Scientist: What surface does the binder cover?

Colleague: A largely hydrophobic patch on a pyridoxamine 5'-phosphate oxidase family protein from Synechococcus, formed by a helix and nearby strands and loops, with some acidic and polar side chains.

Scientist: Here is the target: MSAQEKLKALLEGQPVASLAVLDHGSPAVSLVPFVVQWDPLRFAIVISDLSSHTQALRADPRASLLIHEPPTPGDPRSNHALPRVMVSGKAQFLSRKEAQAQGFEALYRAKYEIAEMILGLADFHFCQITPTGGSFIQGFGQAFRLSGPNLDQLEHLGRS

And the starting minibinder, 86 residues long: GALELVRRTFAEIRREAAAGDRELAEAAVRAVRRLIRELRAEGVPFTDEEAAKLERMTRTLLEWKDVFGVELVIRAGESYVERLVQ

The two are predicted to dock like this:
Amino acid sequence: MSAQEKLKALLEGQPVASLAVLDHGSPAVSLVPFVVQWDPLRFAIVISDLSSHTQALRADPRASLLIHEPPTPGDPRSNHALPRVMVSGKAQFLSRKEAQAQGFEALYRAKYEIAEMILGLADFHFCQITPTGGSFIQGFGQAFRLSGPNLDQLEHLGRS
Amino acid sequence: GALELVRRTFAEIRREAAAGDRELAEAAVRAVRRLIRELRAEGVPFTDEEAAKLERMTRTLLEWKDVFGVELVIRAGESYVERLVQ
Repeated sequence: MSAQEKLKALLEGQPVASLAVLDHGSPAVSLVPFVVQWDPLRFAIVISDLSSHTQALRADPRASLLIHEPPTPGDPRSNHALPRVMVSGKAQFLSRKEAQAQGFEALYRAKYEIAEMILGLADFHFCQITPTGGSFIQGFGQAFRLSGPNLDQLEHLGRS
Repeated sequence: GALELVRRTFAEIRREAAAGDRELAEAAVRAVRRLIRELRAEGVPFTDEEAAKLERMTRTLLEWKDVFGVELVIRAGESYVERLVQ
């Protein structure tokens, strides 16, 4: 499996991302469900009007996502080399009509059983995150800087 | 009726959330299990698979309360179950 294929599998396969935002200028981190689309690569999360990170993203759209494989239970080596992607990006809130037209609603419903509950209320919003750059740690000395519209132009980070 | 059972169950979950219950997700699942039994007794058809799905979604929704906000999460769950029994 190529590094590009492993990157795609990671982004499509993991159930949650760690989201970092700027809340009144301070970093804030949370776990969020997410979906991805390609051509170009875009992420979408669903967040509510009551969430503090919703207000933070409306005030400052800069965001980062960390998506990683979990450690393998009973394998202590996995704790040291988790495959992971770090993505920098910008948030943009979408109307339900926009999210439907772009296919994010269908992807979210297919990925998360819980969507049947949360998308029944208008208080929940799709927020798109458009990447501006990233890095991919495949594990065991394999590290890449990511570029291009699908973050699939991998530059191996030598001596990293 | 069925709607009253749903509303009473979610009022209980709201009270436990307000009390700061550290095991809110588990308490909510227990309350929903009781609700499913009560709804079945009133003739609302639930297969075992549908009941298990509702329990899973309840747990997941409450475990994500920090992402979505606890009050909105409870309202979403209540609204969903109300639509099921209509």

Colleague: None of these binders has been made or tested; structures and binding effects alike are predictions. Each step alters the template, meaning the best design so far.

Scientist: We begin with R to Y at binder position 56, F to W at 68, G to S at 69 and Y to F at 80. R56 pairs with target E113, F68 touches target I114, I118 and F124, G69 grazes target S48, and Y80 hydrogen-bonds to target E116. What is the expected outcome?

Colleague: Probably greatly diminished binding. W68 reaches target P33 but loses F124 and a backbone hydrogen bond to S48, while F80 lacks the hydroxyl that bonded to E116. Either could contribute.

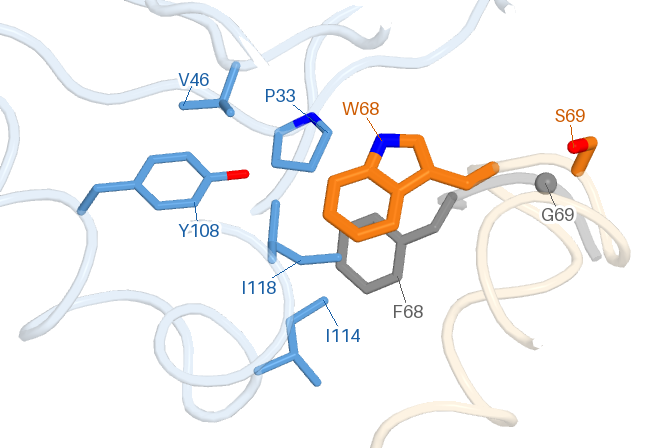
F to W at 68 and G to S at 69 (old gray, new orange) by target P33, I114 and I118 (blue), with the old binder overlaid on the new pose. Throughout, dashed lines are the polar contacts of just the one model drawn; the text goes by what most predictions agree on, which may be fewer bonds.

Scientist: Next, L to V at 54, L to I at 61, S to L at 79 and Y to F at 80. L61 rests on target I114 and M117, Y80 bonds to E116, and the others make marginal contact. What is the predicted net effect?

Colleague: A net loss in binding. I61 keeps its partners and L79 packs against target L121, but the E116 bond goes again, as does binder T60's contact with I114. The added packing apparently cannot compensate.

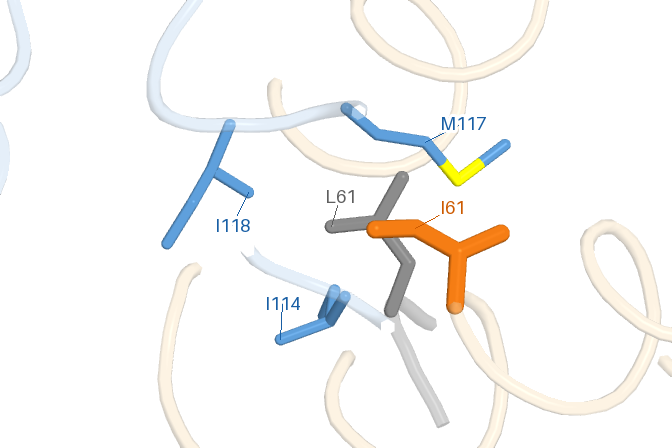
L to I at 61, with target I114, M117 and I118.

Scientist: Take K to H at 53, F to W at 68, L to E at 72 and Y to N at 80. K53 and Y80 engage target E116, while F68 and L72 share target F124. What is that likely to do to binding?

Colleague: Likely diminish it sharply. E72 hydrogen-bonds to target S48 and S51, and W68 adds target P33 and Y108, but both polar links to E116 disappear, which may outweigh those gains.

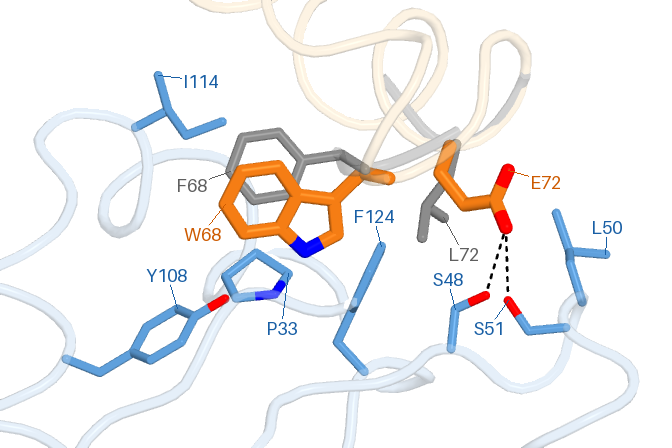
F to W at 68 and L to E at 72 by target P33, S48, S51 and F124, with the old binder overlaid on the new pose.

Scientist: Which way is binding predicted to move with F to M at 68 and G to Y at 69, replacing the ring against target I114, I118 and F124 and the loop glycine beside target S48?

Colleague: Far downward. M68 retains only I118, and Y69 meets target S51. Methionine probably fills the ring's space poorly, and losing glycine may strain the loop.

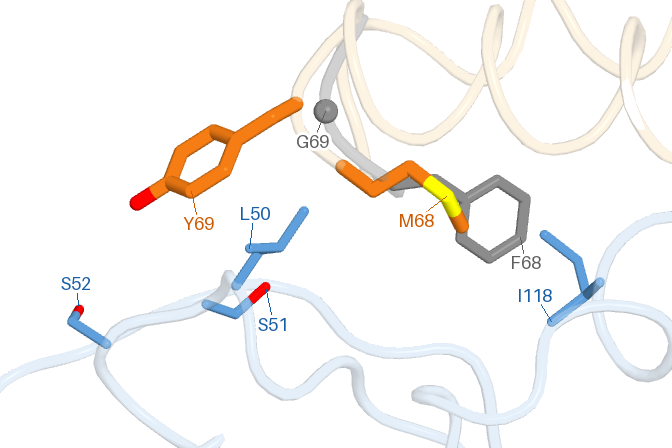
F to M at 68 and G to Y at 69 by target S51 and I118, with the old binder overlaid on the new pose.

Scientist: In the binder's fourth helix, G77 and R83 just brush the target around M117. What outcome is expected from G to M at 77 and R to I at 83?

Colleague: Probably diminished binding. M77 still hardly reaches M117, I83 has no lasting contact, and binder R75 leaves target L121. The extra hydrophobic surface seems to find no partner.

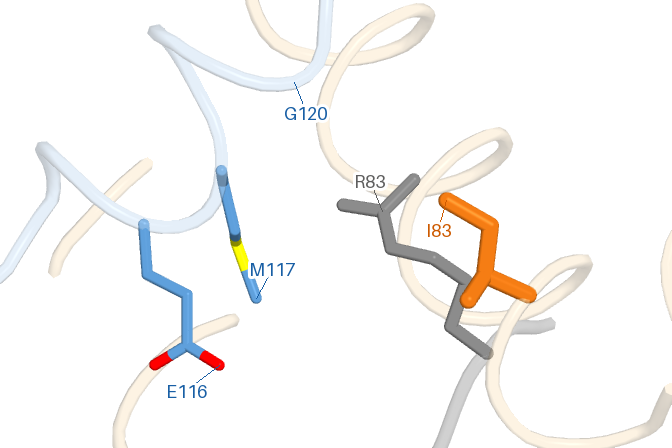
R to I at 83, with target E116, M117 and G120.

Scientist: Now R to N at 56 and R to F at 83. The first arginine forms a salt bridge with target E113; the second skims E116, M117 and G120. What is the computed net effect?

Colleague: A large loss, with no reliable placement of the binder. Removing two positive charges near acidic target residues is a plausible cause.

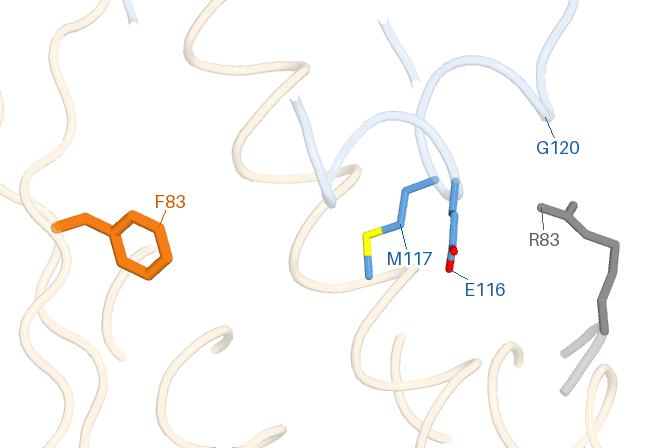
R to F at 83, overlaid on the template's pose by target E116, M117 and G120.

Scientist: W64, in the binder's third helix, covers target V16, L31, V32 and P33. What is W to F at position 64 likely to do?

Colleague: Likely enhance binding, so this becomes the template. F64 touches the same residues. The smaller ring may fit this hydrophobic patch more comfortably, though the contacts alone don't explain the gain.

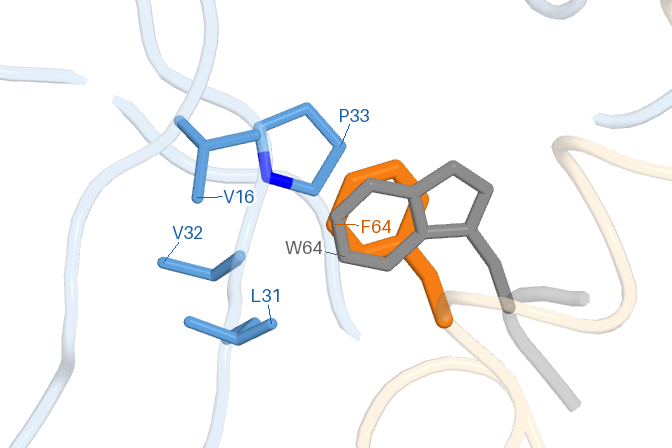
W to F at 64, with target V16, L31, V32 and P33.

Scientist: Consider L to F at 54, M to R at 57, L to K at 72 and Y to T at 80. L54 grazes target M117, M57 and Y80 press against it, and L72 touches target L50, D123 and F124. Where does predicted binding move?

Colleague: Steeply downward, and no trustworthy pose emerges. Putting charges into hydrophobic contacts while removing the tyrosine may disrupt too much.

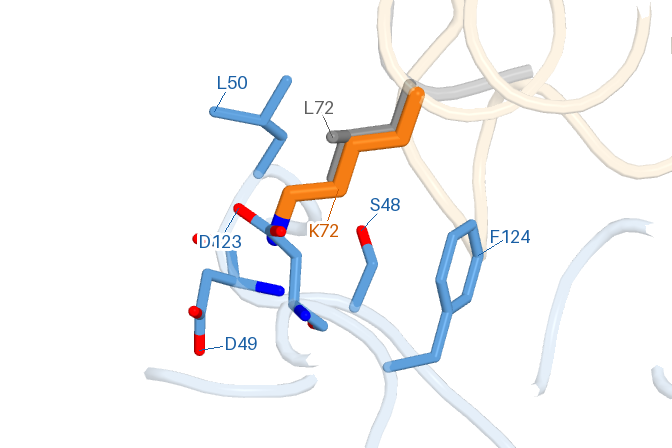
L to K at 72, overlaid on the template's pose by target L50, D123 and F124.

Scientist: Then L to E at 5, A to E at 11, L to N at 72 and E to A at 82. Only L72 has steady target contacts, with L50, D123 and F124. What is the expected outcome?

Colleague: Probably improved binding, and all four substitutions carry forward. N72 hydrogen-bonds to target S48 while keeping L50 and F124. Binder F64 shifts toward target I114, and binder V67 picks up target P33. An amide plausibly suits this partly polar spot, but its contribution isn't isolated.

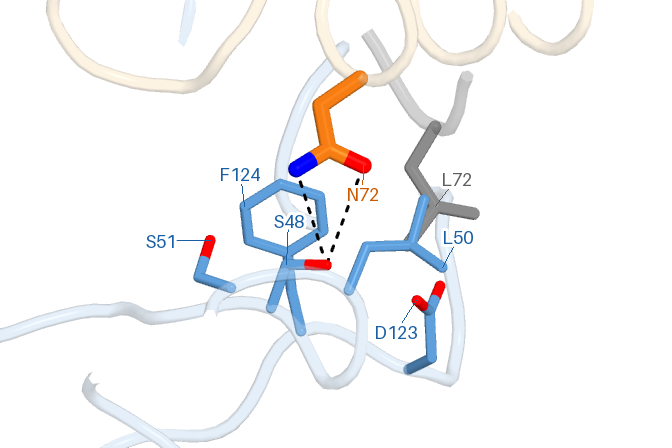
L to N at 72, with target S48, L50 and F124.

Scientist: Binder T60 leans on target I114. What is the predicted net effect of T to L at position 60?

Colleague: A net loss. L60 still touches I114, and binder Y80 even regains its hydrogen bond to E116, so the contacts offer no clear explanation.

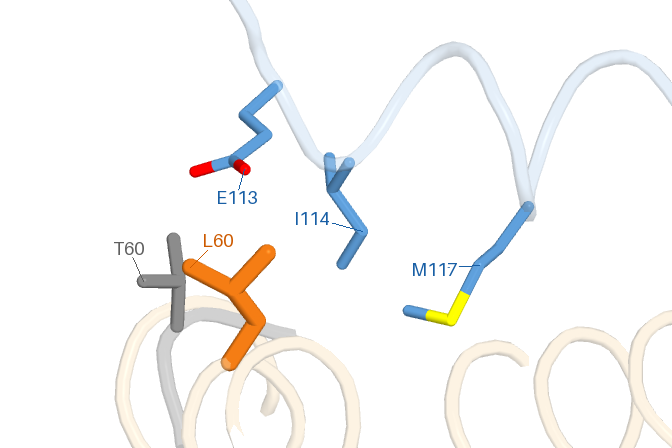
T to L at 60, with target E113, I114 and M117.

Scientist: What are L to F at 62 and F to Y at 68 likely to do? L62 has no stable target contact, and F68 now sits against target P33, I118 and F124.

Colleague: Likely enhance binding; both enter the template. Y68 keeps those partners, adds I114 and hydrogen-bonds to target Y108. Gaining a polar bond while preserving ring packing is the probable reason, although F62, still off the interface, could help indirectly.

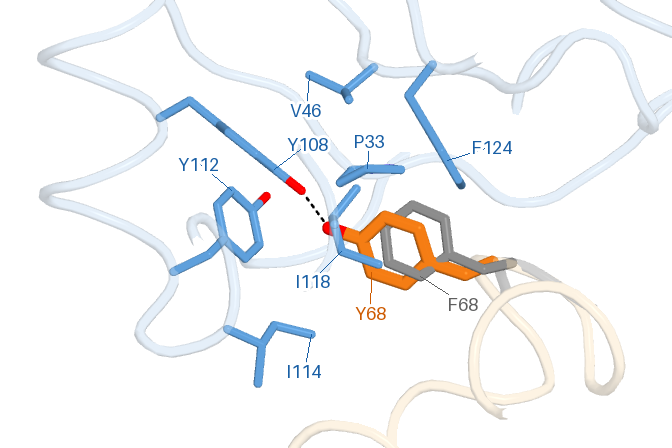
F to Y at 68, with target P33, Y108, I114, I118 and F124.

Scientist: Try L to S at 61, E to K at 71, R to T at 75 and R to H at 83. L61 contacts target I114 and M117, R75 lies on target L50 and L121 and pairs with D123, and the others are peripheral. Which way does modelled binding go?

Colleague: Far downward. S61 loses M117, T75 loses the salt bridge and scarcely reaches L121, and binder N72 releases target S48. Shortening the side chains at 61 and 75 probably costs most.

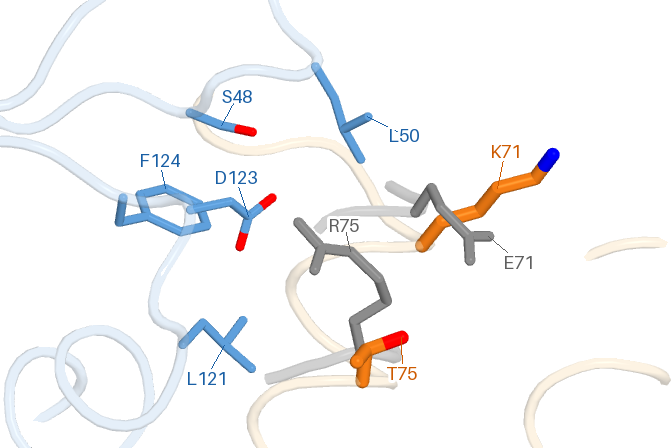
R to T at 75 and E to K at 71, with target L50, L121 and D123.

Scientist: What outcome is expected from L to F at position 61 alone, at that same contact with target I114 and M117?

Colleague: Probably much weaker binding. F61 adds target I118, but binder M57, T60 and V67 each lose a contact. The larger ring may push its neighbours out of place.

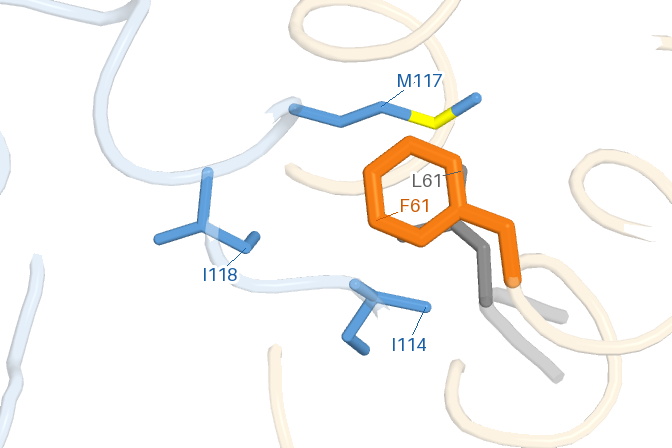
L to F at 61, with target I114, M117 and I118.

Scientist: Binder V67 now covers target V16, L31, V32 and P33. What is the computed net effect of V to W at position 67?

Colleague: A net loss. W67 reaches target P15 but gives up V32 and P33, suggesting it is too bulky to settle where valine does.

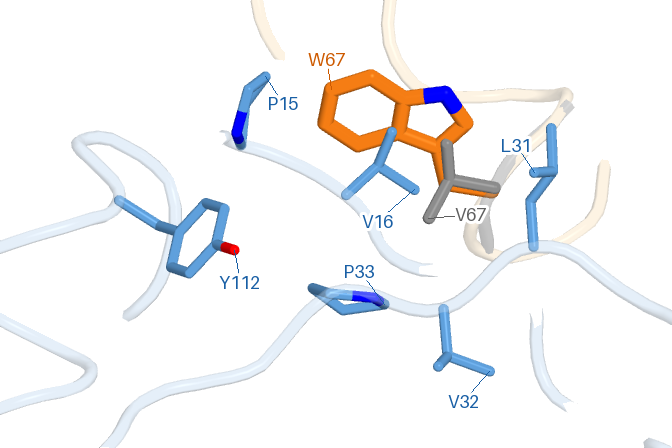
V to W at 67, with target P15, V16, L31, V32 and P33.

Scientist: What are T to A at 60 and Y to W at 68 likely to do? Both old residues touch target I114, and Y68 bonds to Y108.

Colleague: Likely diminish binding. A60 hardly reaches I114, and W68 gains target V46 but loses I114 and the Y108 bond. Either substitution could be responsible.

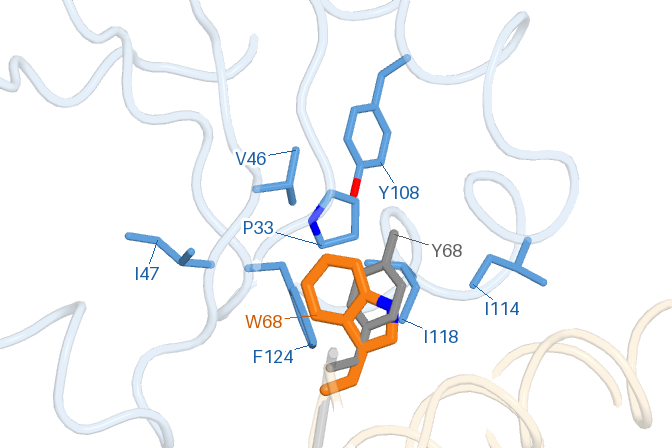
Y to W at 68, with target P33, V46, Y108, I114 and F124.

Scientist: Binder E71 only grazes target L50. Which direction does predicted binding take with E to N at position 71?

Colleague: It stays about flat, and the template keeps E71. N71 makes no steady contact, so this position probably contributes little.

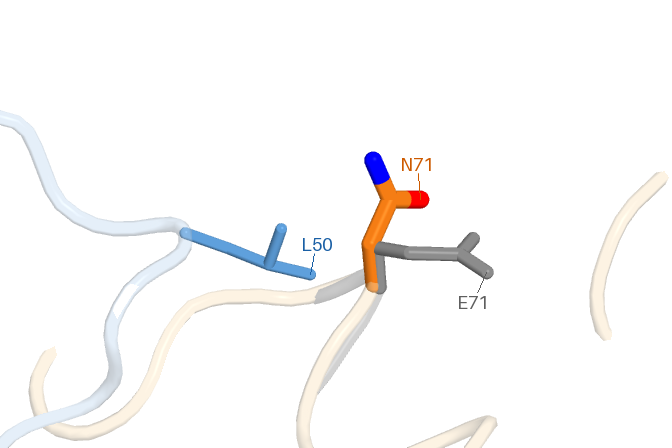
E to N at 71, with target L50.

Scientist: Take M to N at 57, T to F at 60, V to F at 67 and R to L at 75. Their respective target partners include M117, I114, P33 and D123. What is the expected outcome?

Colleague: Probably greatly diminished binding, with no dependable pose to inspect. Crowding at 60 and 67, lost methionine packing and a missing salt bridge could all play a part.

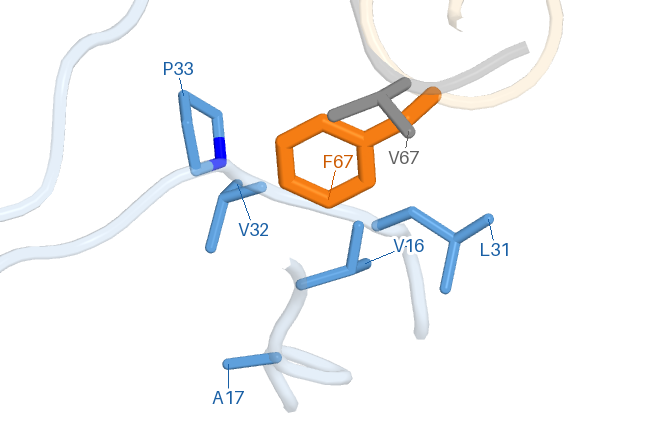
V to F at 67, overlaid on the template's pose by target V16, L31, V32 and P33.

Scientist: Which design is best overall?

Colleague: The one carrying E5, E11, F62, F64, Y68, N72 and A82. It has a confidently modelled interface and is predicted to bind far better than the start: GALEEVRRTFEEIRREAAAGDRELAEAAVRAVRRLIRELRAEGVPFTDEEAAKLERMTRTLFEFKDVYGVENVIRAGESYVARLVQ

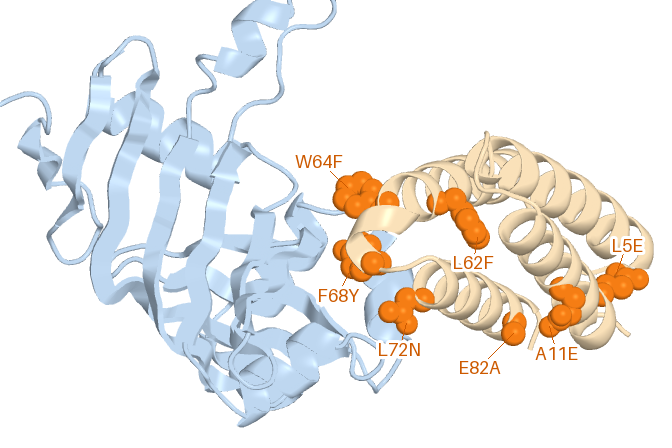
The final complex, with the target pale blue, the binder pale orange and side chains that differ from the start as orange spheres.

Scientist: So what does this target want from a binder?

Colleague: The predictions favor closely fitted hydrophobic side chains on the binder's third and fourth helices. M57, L61 and A76 cover target M117, while T60 and F64 join L61 against target I114. A compact valine at 67 suits target V16 and L31 through P33, and tyrosine at 68 combines ring packing with a hydrogen bond to target Y108.

Around that core, they favor matched polar partners: arginines at 56 and 75 for target E113 and D123, asparagine at 72 for target S48, and tyrosine at 80 for target E116. Those preferences rest on combined substitutions, so they are less certain individually.

Single substitutions argue against extra bulk: leucine at 60, phenylalanine at 61 and tryptophan at 64 or 67. Designs with tryptophan at 68, or stripped of partners for the target's acidic residues, also consistently have weaker predicted binding.